# Antibody replacements against a SpoVG family protein

The target was a SpoVG family protein from Ignavibacteriota, possibly a single domain of it.

Target sequence: MTIERMFPINNENSKVKAFFDIKTQEGIIIKGFKIIEGANGLFASVPSTKAKDDKYYDDVVFPTKEMKDKLNEMALEAYNKNHSEK

Starting antibody Fv, numbered sequentially along each chain: VH: QVQLVQSGAEVKKPGASVKVSCKASGYSFTFYTIHWVRQAPGQGLEWMGTINPQFSNTNYAQKFQGRVSMTRDTSTSTVYMELSSLRYEDTAVYYCAREQVVAPEDGGNRPAVFLAYWGQGTLVTVSS VL: QSVLTQPASVSGSPGQSITISCTGTSSDVGWLDYLSWYQQHPGKAPKLMIYEGKKRSSGVSSRFSGSKSGNTASLTISGLQAEDEADYYCFSEVDAYVYVFGGGTKLTVL

Every structure here was predicted, and every binding outcome was inferred from those models rather than measured.

## Heavy p.Phe31Val/p.Tyr32Asp/p.Phe55Gly and light p.Tyr97Arg

This candidate was predicted to bind worse than the starting design, which remained the working design. Heavy Phe31 had packed against target Pro8, Asn82 and His83, whereas valine only grazed the surface. Heavy Asp32 kept a hydrogen bond to target Asn10, but heavy Gly55 gave up the packing on target Ile3 and Arg5.

Light Tyr97 had lain against target Glu4, Arg5, Asp21 and Ile29, hydrogen-bonding to Asp21. Arginine kept only Glu4, forming a salt bridge. Together, the lost aromatic contacts probably outweighed that gain.

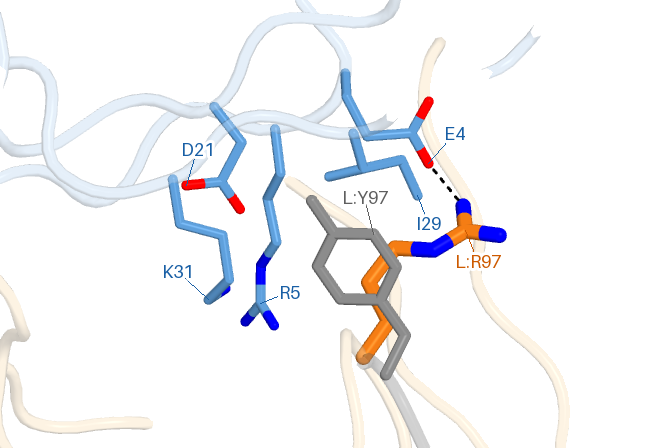
Light p.Tyr97Arg near target Glu4, Arg5, Asp21 and Ile29, with the old side chain gray, the new one orange and target residues blue. Dashes in these pictures mark polar contacts in a single prediction; the text follows the consensus of the predictions, so the two can differ.

## Heavy p.Phe55Thr/p.Asn57His/p.Pro104Glu and light p.Tyr97Val

Predicted binding weakened sharply, and the candidate was dropped. No reliable complex emerged, so its contacts could not be read. The replacements removed the rings of heavy Phe55 and light Tyr97, the heavy Asn57 amide that bonded to target Glu4, and heavy Pro104, which rested on target Phe19.

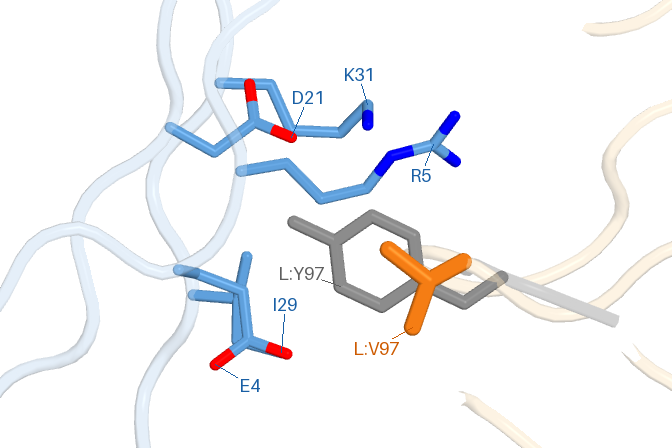
Light p.Tyr97Val near target Glu4, Arg5, Asp21 and Ile29.

## Heavy p.Asn52Ser

With p.Asn52Ser in CDR-H2, the antibody was predicted to bind more tightly and became the working design. Both asparagine and serine merely brushed target Arg5. Nearby, however, heavy Asn59 gained a hydrogen bond to Arg5, heavy Phe55 reached target Met6, and heavy Glu99 packed against target Phe7, although heavy Asn109 left target Gly32. The smaller side chain may have let its neighbours settle closer.

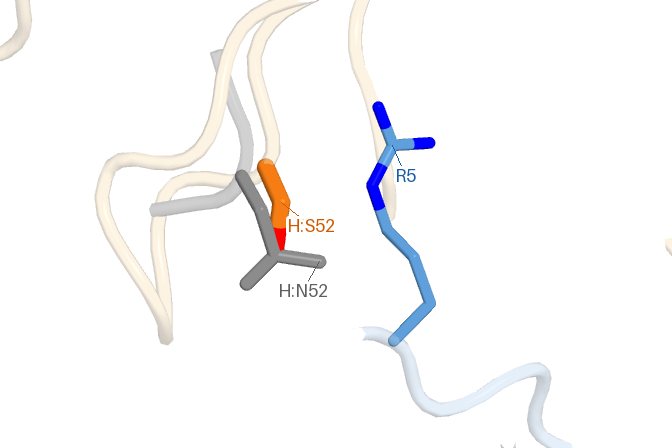
Heavy p.Asn52Ser beside target Arg5.

## Heavy p.Phe31Leu/p.Asn59Val/p.Val102Met/p.Ala103Gly

This combination performed about as well in silico as the working design and was not adopted. Heavy Leu31 preserved the packing on target Pro8, Asn82 and His83. Heavy Val59 could not hydrogen-bond to target Arg5, and heavy Gly103 lost alanine's contact with target Phe19. The longer heavy Met102 packed on target Asn10 and Asn11, perhaps offsetting those losses.

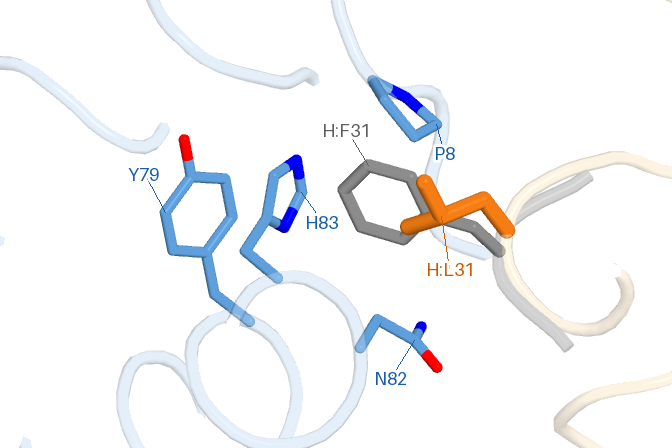
Heavy p.Phe31Leu near target Pro8, Tyr79, Asn82 and His83.

## Heavy p.Tyr32Trp/p.Arg98His/p.Ala103Asp and light p.Tyr97Leu

The candidate was predicted to bind far worse and was discarded. Heavy Trp32 lost tyrosine's packing on target Pro8 and Asn10 and its hydrogen bond to Asn10, while heavy His98 lost a marginal contact there. Heavy Asp103 put a charge against hydrophobic target Val16 and Phe19, a likely penalty. Light Leu97 still touched target Glu4 and Arg5 but had no hydroxyl for Asp21.

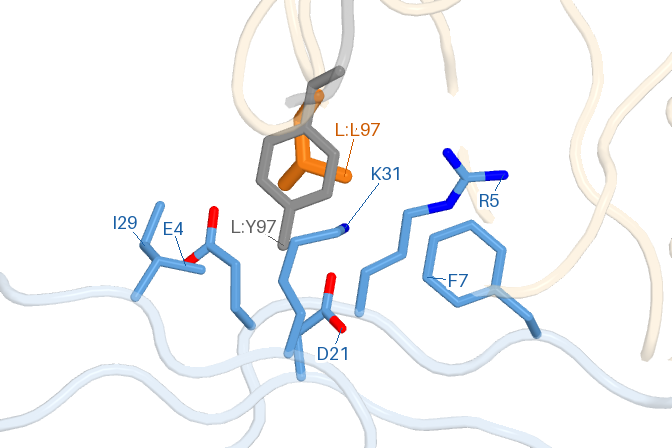
Light p.Tyr97Leu near target Glu4, Arg5, Asp21 and Ile29.

## Heavy p.Ser28Thr/p.Phe31Tyr/p.Thr58Arg/p.Val102Arg

These replacements underperformed in silico and were set aside. Heavy Thr28 lost serine's hydrogen bond to the target Asn82 backbone, and heavy Tyr31 kept target Asn82 and His83 but left Pro8. Heavy position 58 stayed out of contact. Heavy Arg102 formed a salt bridge with target Glu12, apparently too little to compensate.

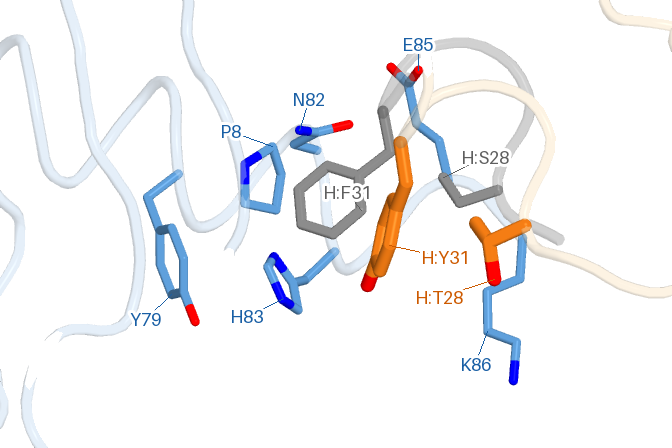
Heavy p.Phe31Tyr/p.Ser28Thr near target Pro8, Asn82, His83 and Glu85.

## Light p.Lys54Asn

Predicted binding was essentially unchanged by p.Lys54Asn, which was not kept. Neither residue at this CDR-L2 position held a steady target contact, so removing the charge seemed to matter little.

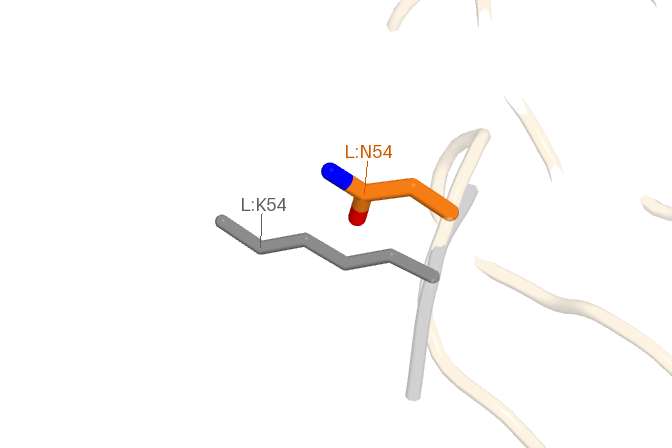
Light p.Lys54Asn, with no target residue close enough to draw.

## Light p.Val98Ile

The p.Val98Ile candidate ran level with the working design in silico and was passed over. Although next to light Tyr97 in CDR-L3, neither valine nor the larger isoleucine engaged the target.

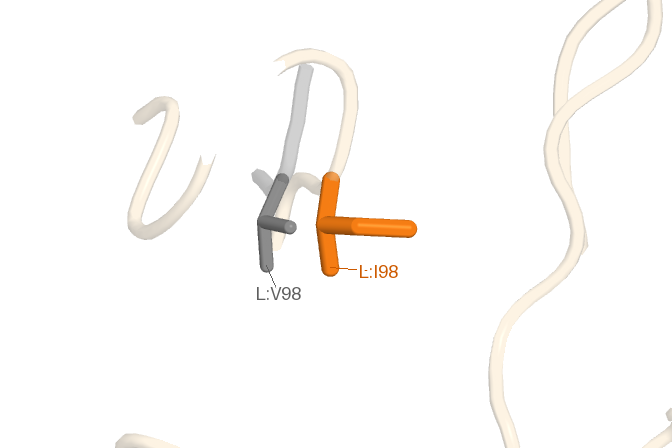
Light p.Val98Ile, with no target residue in drawing range.

## Heavy p.Tyr32Trp/p.Gln100Arg/p.Val101Ile/p.Asn109His

This set was predicted to bind much more weakly, so the working design stood. Heavy Trp32 packed on target Pro8 and Asn10 but lacked tyrosine's hydrogen bond. Heavy His109 exchanged asparagine's bond to target Lys34 for one to Asp59. Heavy Arg100 packed on target Asn10, and heavy Ile101 bonded to it through the backbone. With gains alongside losses, the contacts did not explain so large a decline.

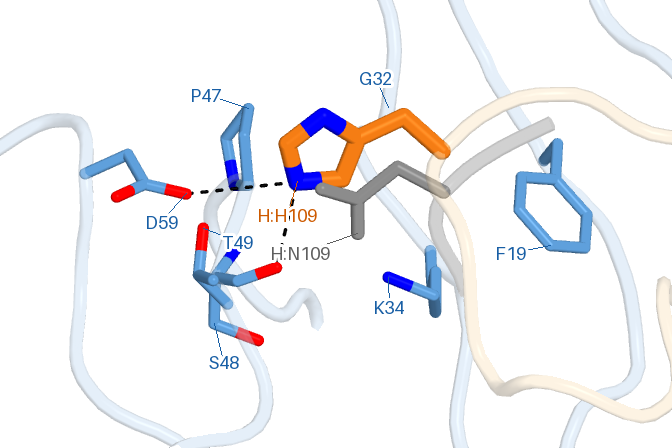
Heavy p.Asn109His near target Gly32, Lys34, Pro47, Ser48 and Asp59.

## Heavy p.Ala112Val and light p.Asp33Asn/p.Ser57Ala/p.Ala96Leu

The candidate outperformed the working design in silico and took its place, carrying all these replacements forward. Light Ala96 had only skimmed target Lys31, whereas leucine packed against target Ile29, taking over that contact from light Tyr97. The other replaced positions made no steady contact before or after.

Elsewhere, heavy Val101 gained a backbone hydrogen bond with target Asn10 and heavy Asn109 regained target Gly32, while heavy Asn59 lost its bond to target Arg5. The hydrophobic pairing of leucine and isoleucine was a plausible contributor, but it was never tested alone.

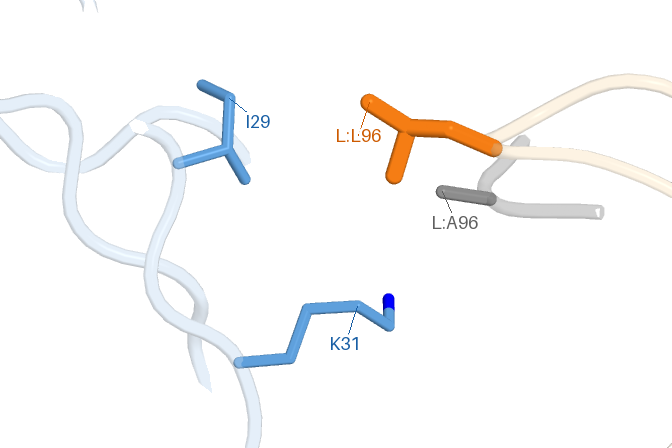
Light p.Ala96Leu beside target Ile29 and Lys31.

## Heavy p.Ser28Pro/p.Asn57Tyr/p.Pro104Val/p.Gly107Leu

Together these were predicted to weaken binding greatly, and none was retained. Heavy Pro28 lost the hydrogen bond to target Asn82. Heavy Tyr57 packed on target Arg5 in place of asparagine's bonds to the Glu4 backbone and side chain, and heavy Phe55 lost target Ile3 and Arg5, possibly through crowding. In CDR-H3, Val104 left target Phe19, and Leu107 lost glycine's faint contact with target Tyr56.

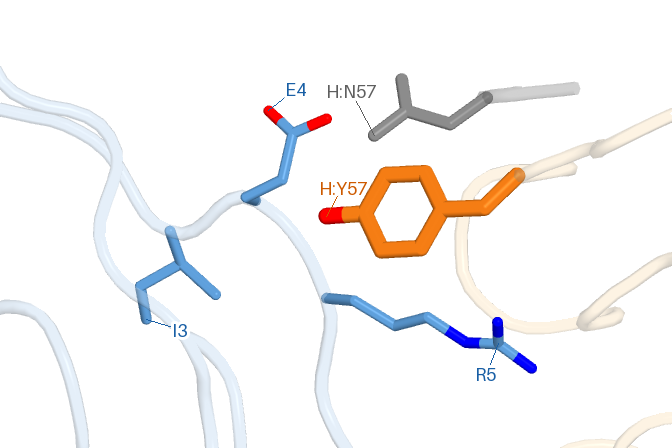
Heavy p.Asn57Tyr near target Ile3, Glu4 and Arg5.

## Light p.Gly53Ala

The p.Gly53Ala replacement made no appreciable difference to predicted binding and was left out. Like glycine before it, this CDR-L2 alanine had no lasting contact with the target.

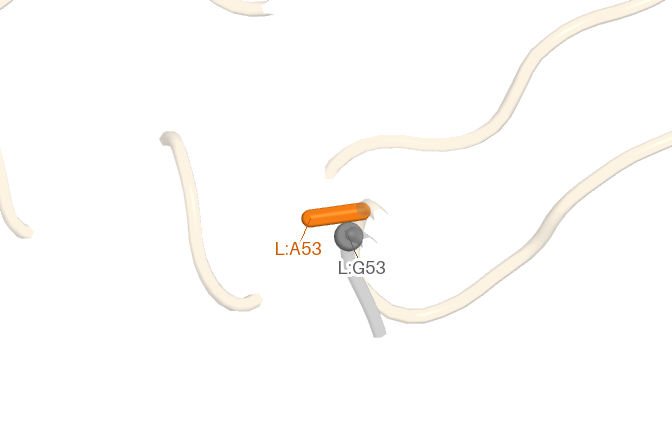
Light p.Gly53Ala, with no target residue near enough to show.

## Light p.Val98Ile

On the updated working design, p.Val98Ile was again neutral in silico and was not adopted. The position remained out of contact. The backbone bond between heavy Val101 and target Asn10 disappeared, suggesting that it was dispensable.

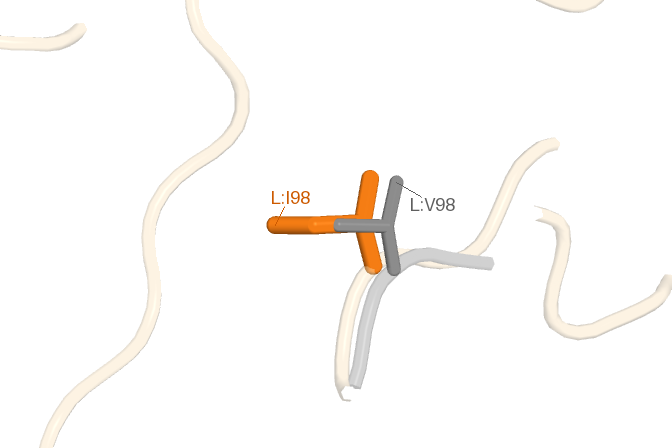
Light p.Val98Ile, without any target residue close enough to draw.

## Heavy p.Ala116Leu

With p.Ala116Leu, the antibody was predicted to bind about equally well, and alanine stayed. Neither side chain at the base of CDR-H3 held a target contact, so the added bulk apparently bought nothing.

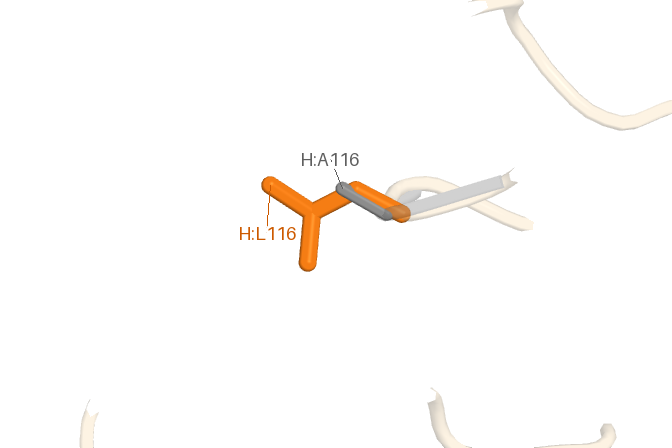
Heavy p.Ala116Leu, with no target residue in drawing range.

## Light p.Lys54Asn

Retested in the newer background, p.Lys54Asn left predicted binding steady and was again omitted. Lysine and asparagine both remained off the interface.

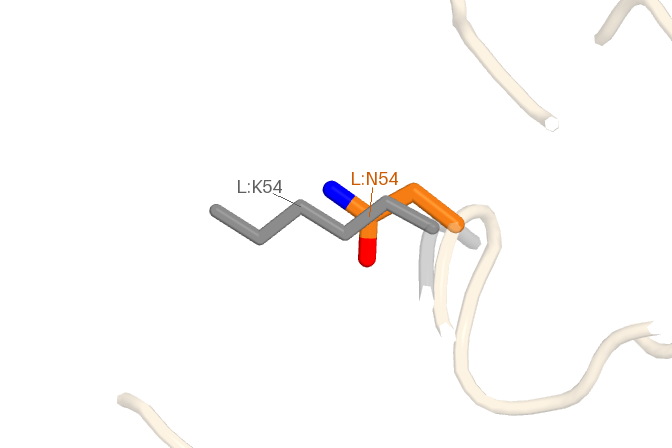
Light p.Lys54Asn, with no target residue near enough to show.

## Heavy p.Pro104Glu

On its own, p.Pro104Glu was predicted to weaken binding, so proline was retained. Its ring had packed against target Phe19, a contact that glutamate lost, as valine had earlier. Proline probably supplied both a nonpolar surface for the aromatic ring and a backbone restraint that shaped CDR-H3.

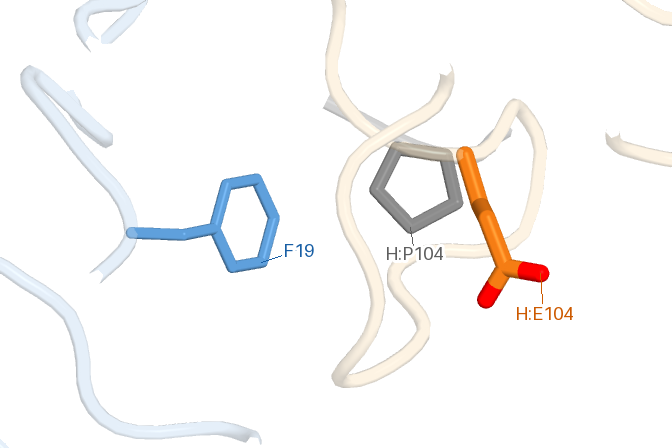
Heavy p.Pro104Glu beside target Phe19.

## Heavy p.Tyr27Met/p.Glu99Asp/p.Asn109Pro and light p.Tyr97Trp

This candidate underperformed badly in silico and was rejected. Its docking was too uncertain to assign contacts. Heavy Tyr27 had made no steady contact, but heavy Glu99 had formed a salt bridge with target Arg5, which the shorter aspartate might not reach. Heavy Pro109 could not reproduce asparagine's bonds to target Lys34 and Ser48, and light Trp97 lacked the hydroxyl that had met target Asp21.

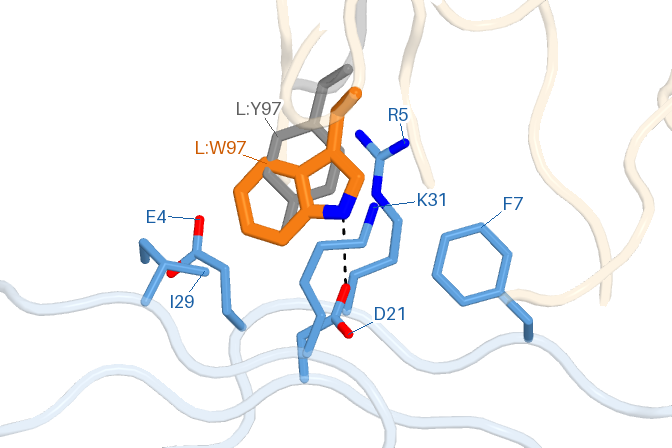
Light p.Tyr97Trp near target Glu4, Arg5, Asp21 and Ile29.

## Heavy p.Phe31Leu

Alone, p.Phe31Leu was predicted to bind comparably, and the working design kept phenylalanine. Leucine held target Pro8, Asn82 and His83 but missed Met6 and Tyr79. The Asn82 hydrogen bond from heavy Ser28 gave way to one from the heavy Thr30 backbone. A sizeable nonpolar side chain seemed sufficient here without an aromatic ring.

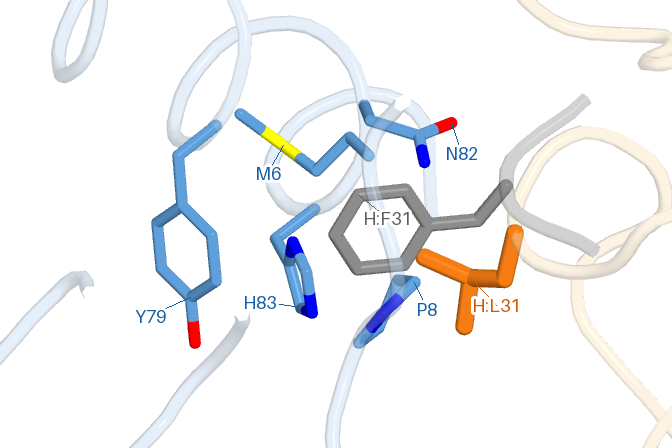
Heavy p.Phe31Leu near target Met6, Pro8, Tyr79, Asn82 and His83.

## The resulting design

The best design combined heavy p.Asn52Ser/p.Ala112Val with light p.Asp33Asn/p.Ser57Ala/p.Ala96Leu. It was predicted to bind far better than the starting antibody, with a confidently modelled interface.

Final sequence: VH: QVQLVQSGAEVKKPGASVKVSCKASGYSFTFYTIHWVRQAPGQGLEWMGTISPQFSNTNYAQKFQGRVSMTRDTSTSTVYMELSSLRYEDTAVYYCAREQVVAPEDGGNRPVVFLAYWGQGTLVTVSS VL: QSVLTQPASVSGSPGQSITISCTGTSSDVGWLNYLSWYQQHPGKAPKLMIYEGKKRASGVSSRFSGSKSGNTASLTISGLQAEDEADYYCFSEVDLYVYVFGGGTKLTVL

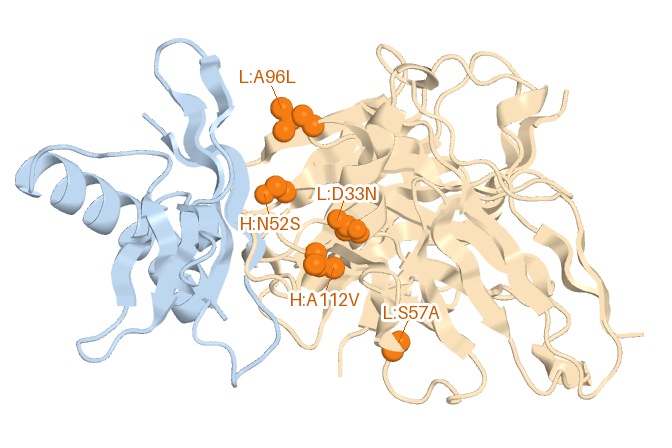
The final complex, with the target pale blue, the antibody pale orange and side chains differing from the start as orange spheres.

## What this target wanted from a binder

The predictions favored nonpolar cover for target Phe7 and Phe19, supplied by heavy Val101, Ala103, Pro104, Pro111 and Val113. Target Pro8 and the helix around Asn82 suited phenylalanine or leucine at heavy 31, beside heavy Tyr32. Heavy Phe55 covered target Ile3, Arg5 and Met6, and light Leu96 covered target Ile29. At heavy 52, serine was favored over asparagine.

The favored polar contacts paired heavy Glu99 and Thr33 with target Arg5, heavy Asn57 with target Glu4, and heavy Asn109 with target Lys34 and Ser48. Heavy Ser28, Thr30 and Gln54 hydrogen-bonded to target Asn82. Light Tyr97 offered both a ring for packing and a hydroxyl for target Asp21.

The clearest replacement to avoid was glutamate for heavy Pro104. Every candidate that altered light Tyr97 or heavy Tyr32, Phe55, Asn57 or Asn109 also fared worse in silico, though always with other replacements present. Single replacements outside the contact surface left the predictions about where they were.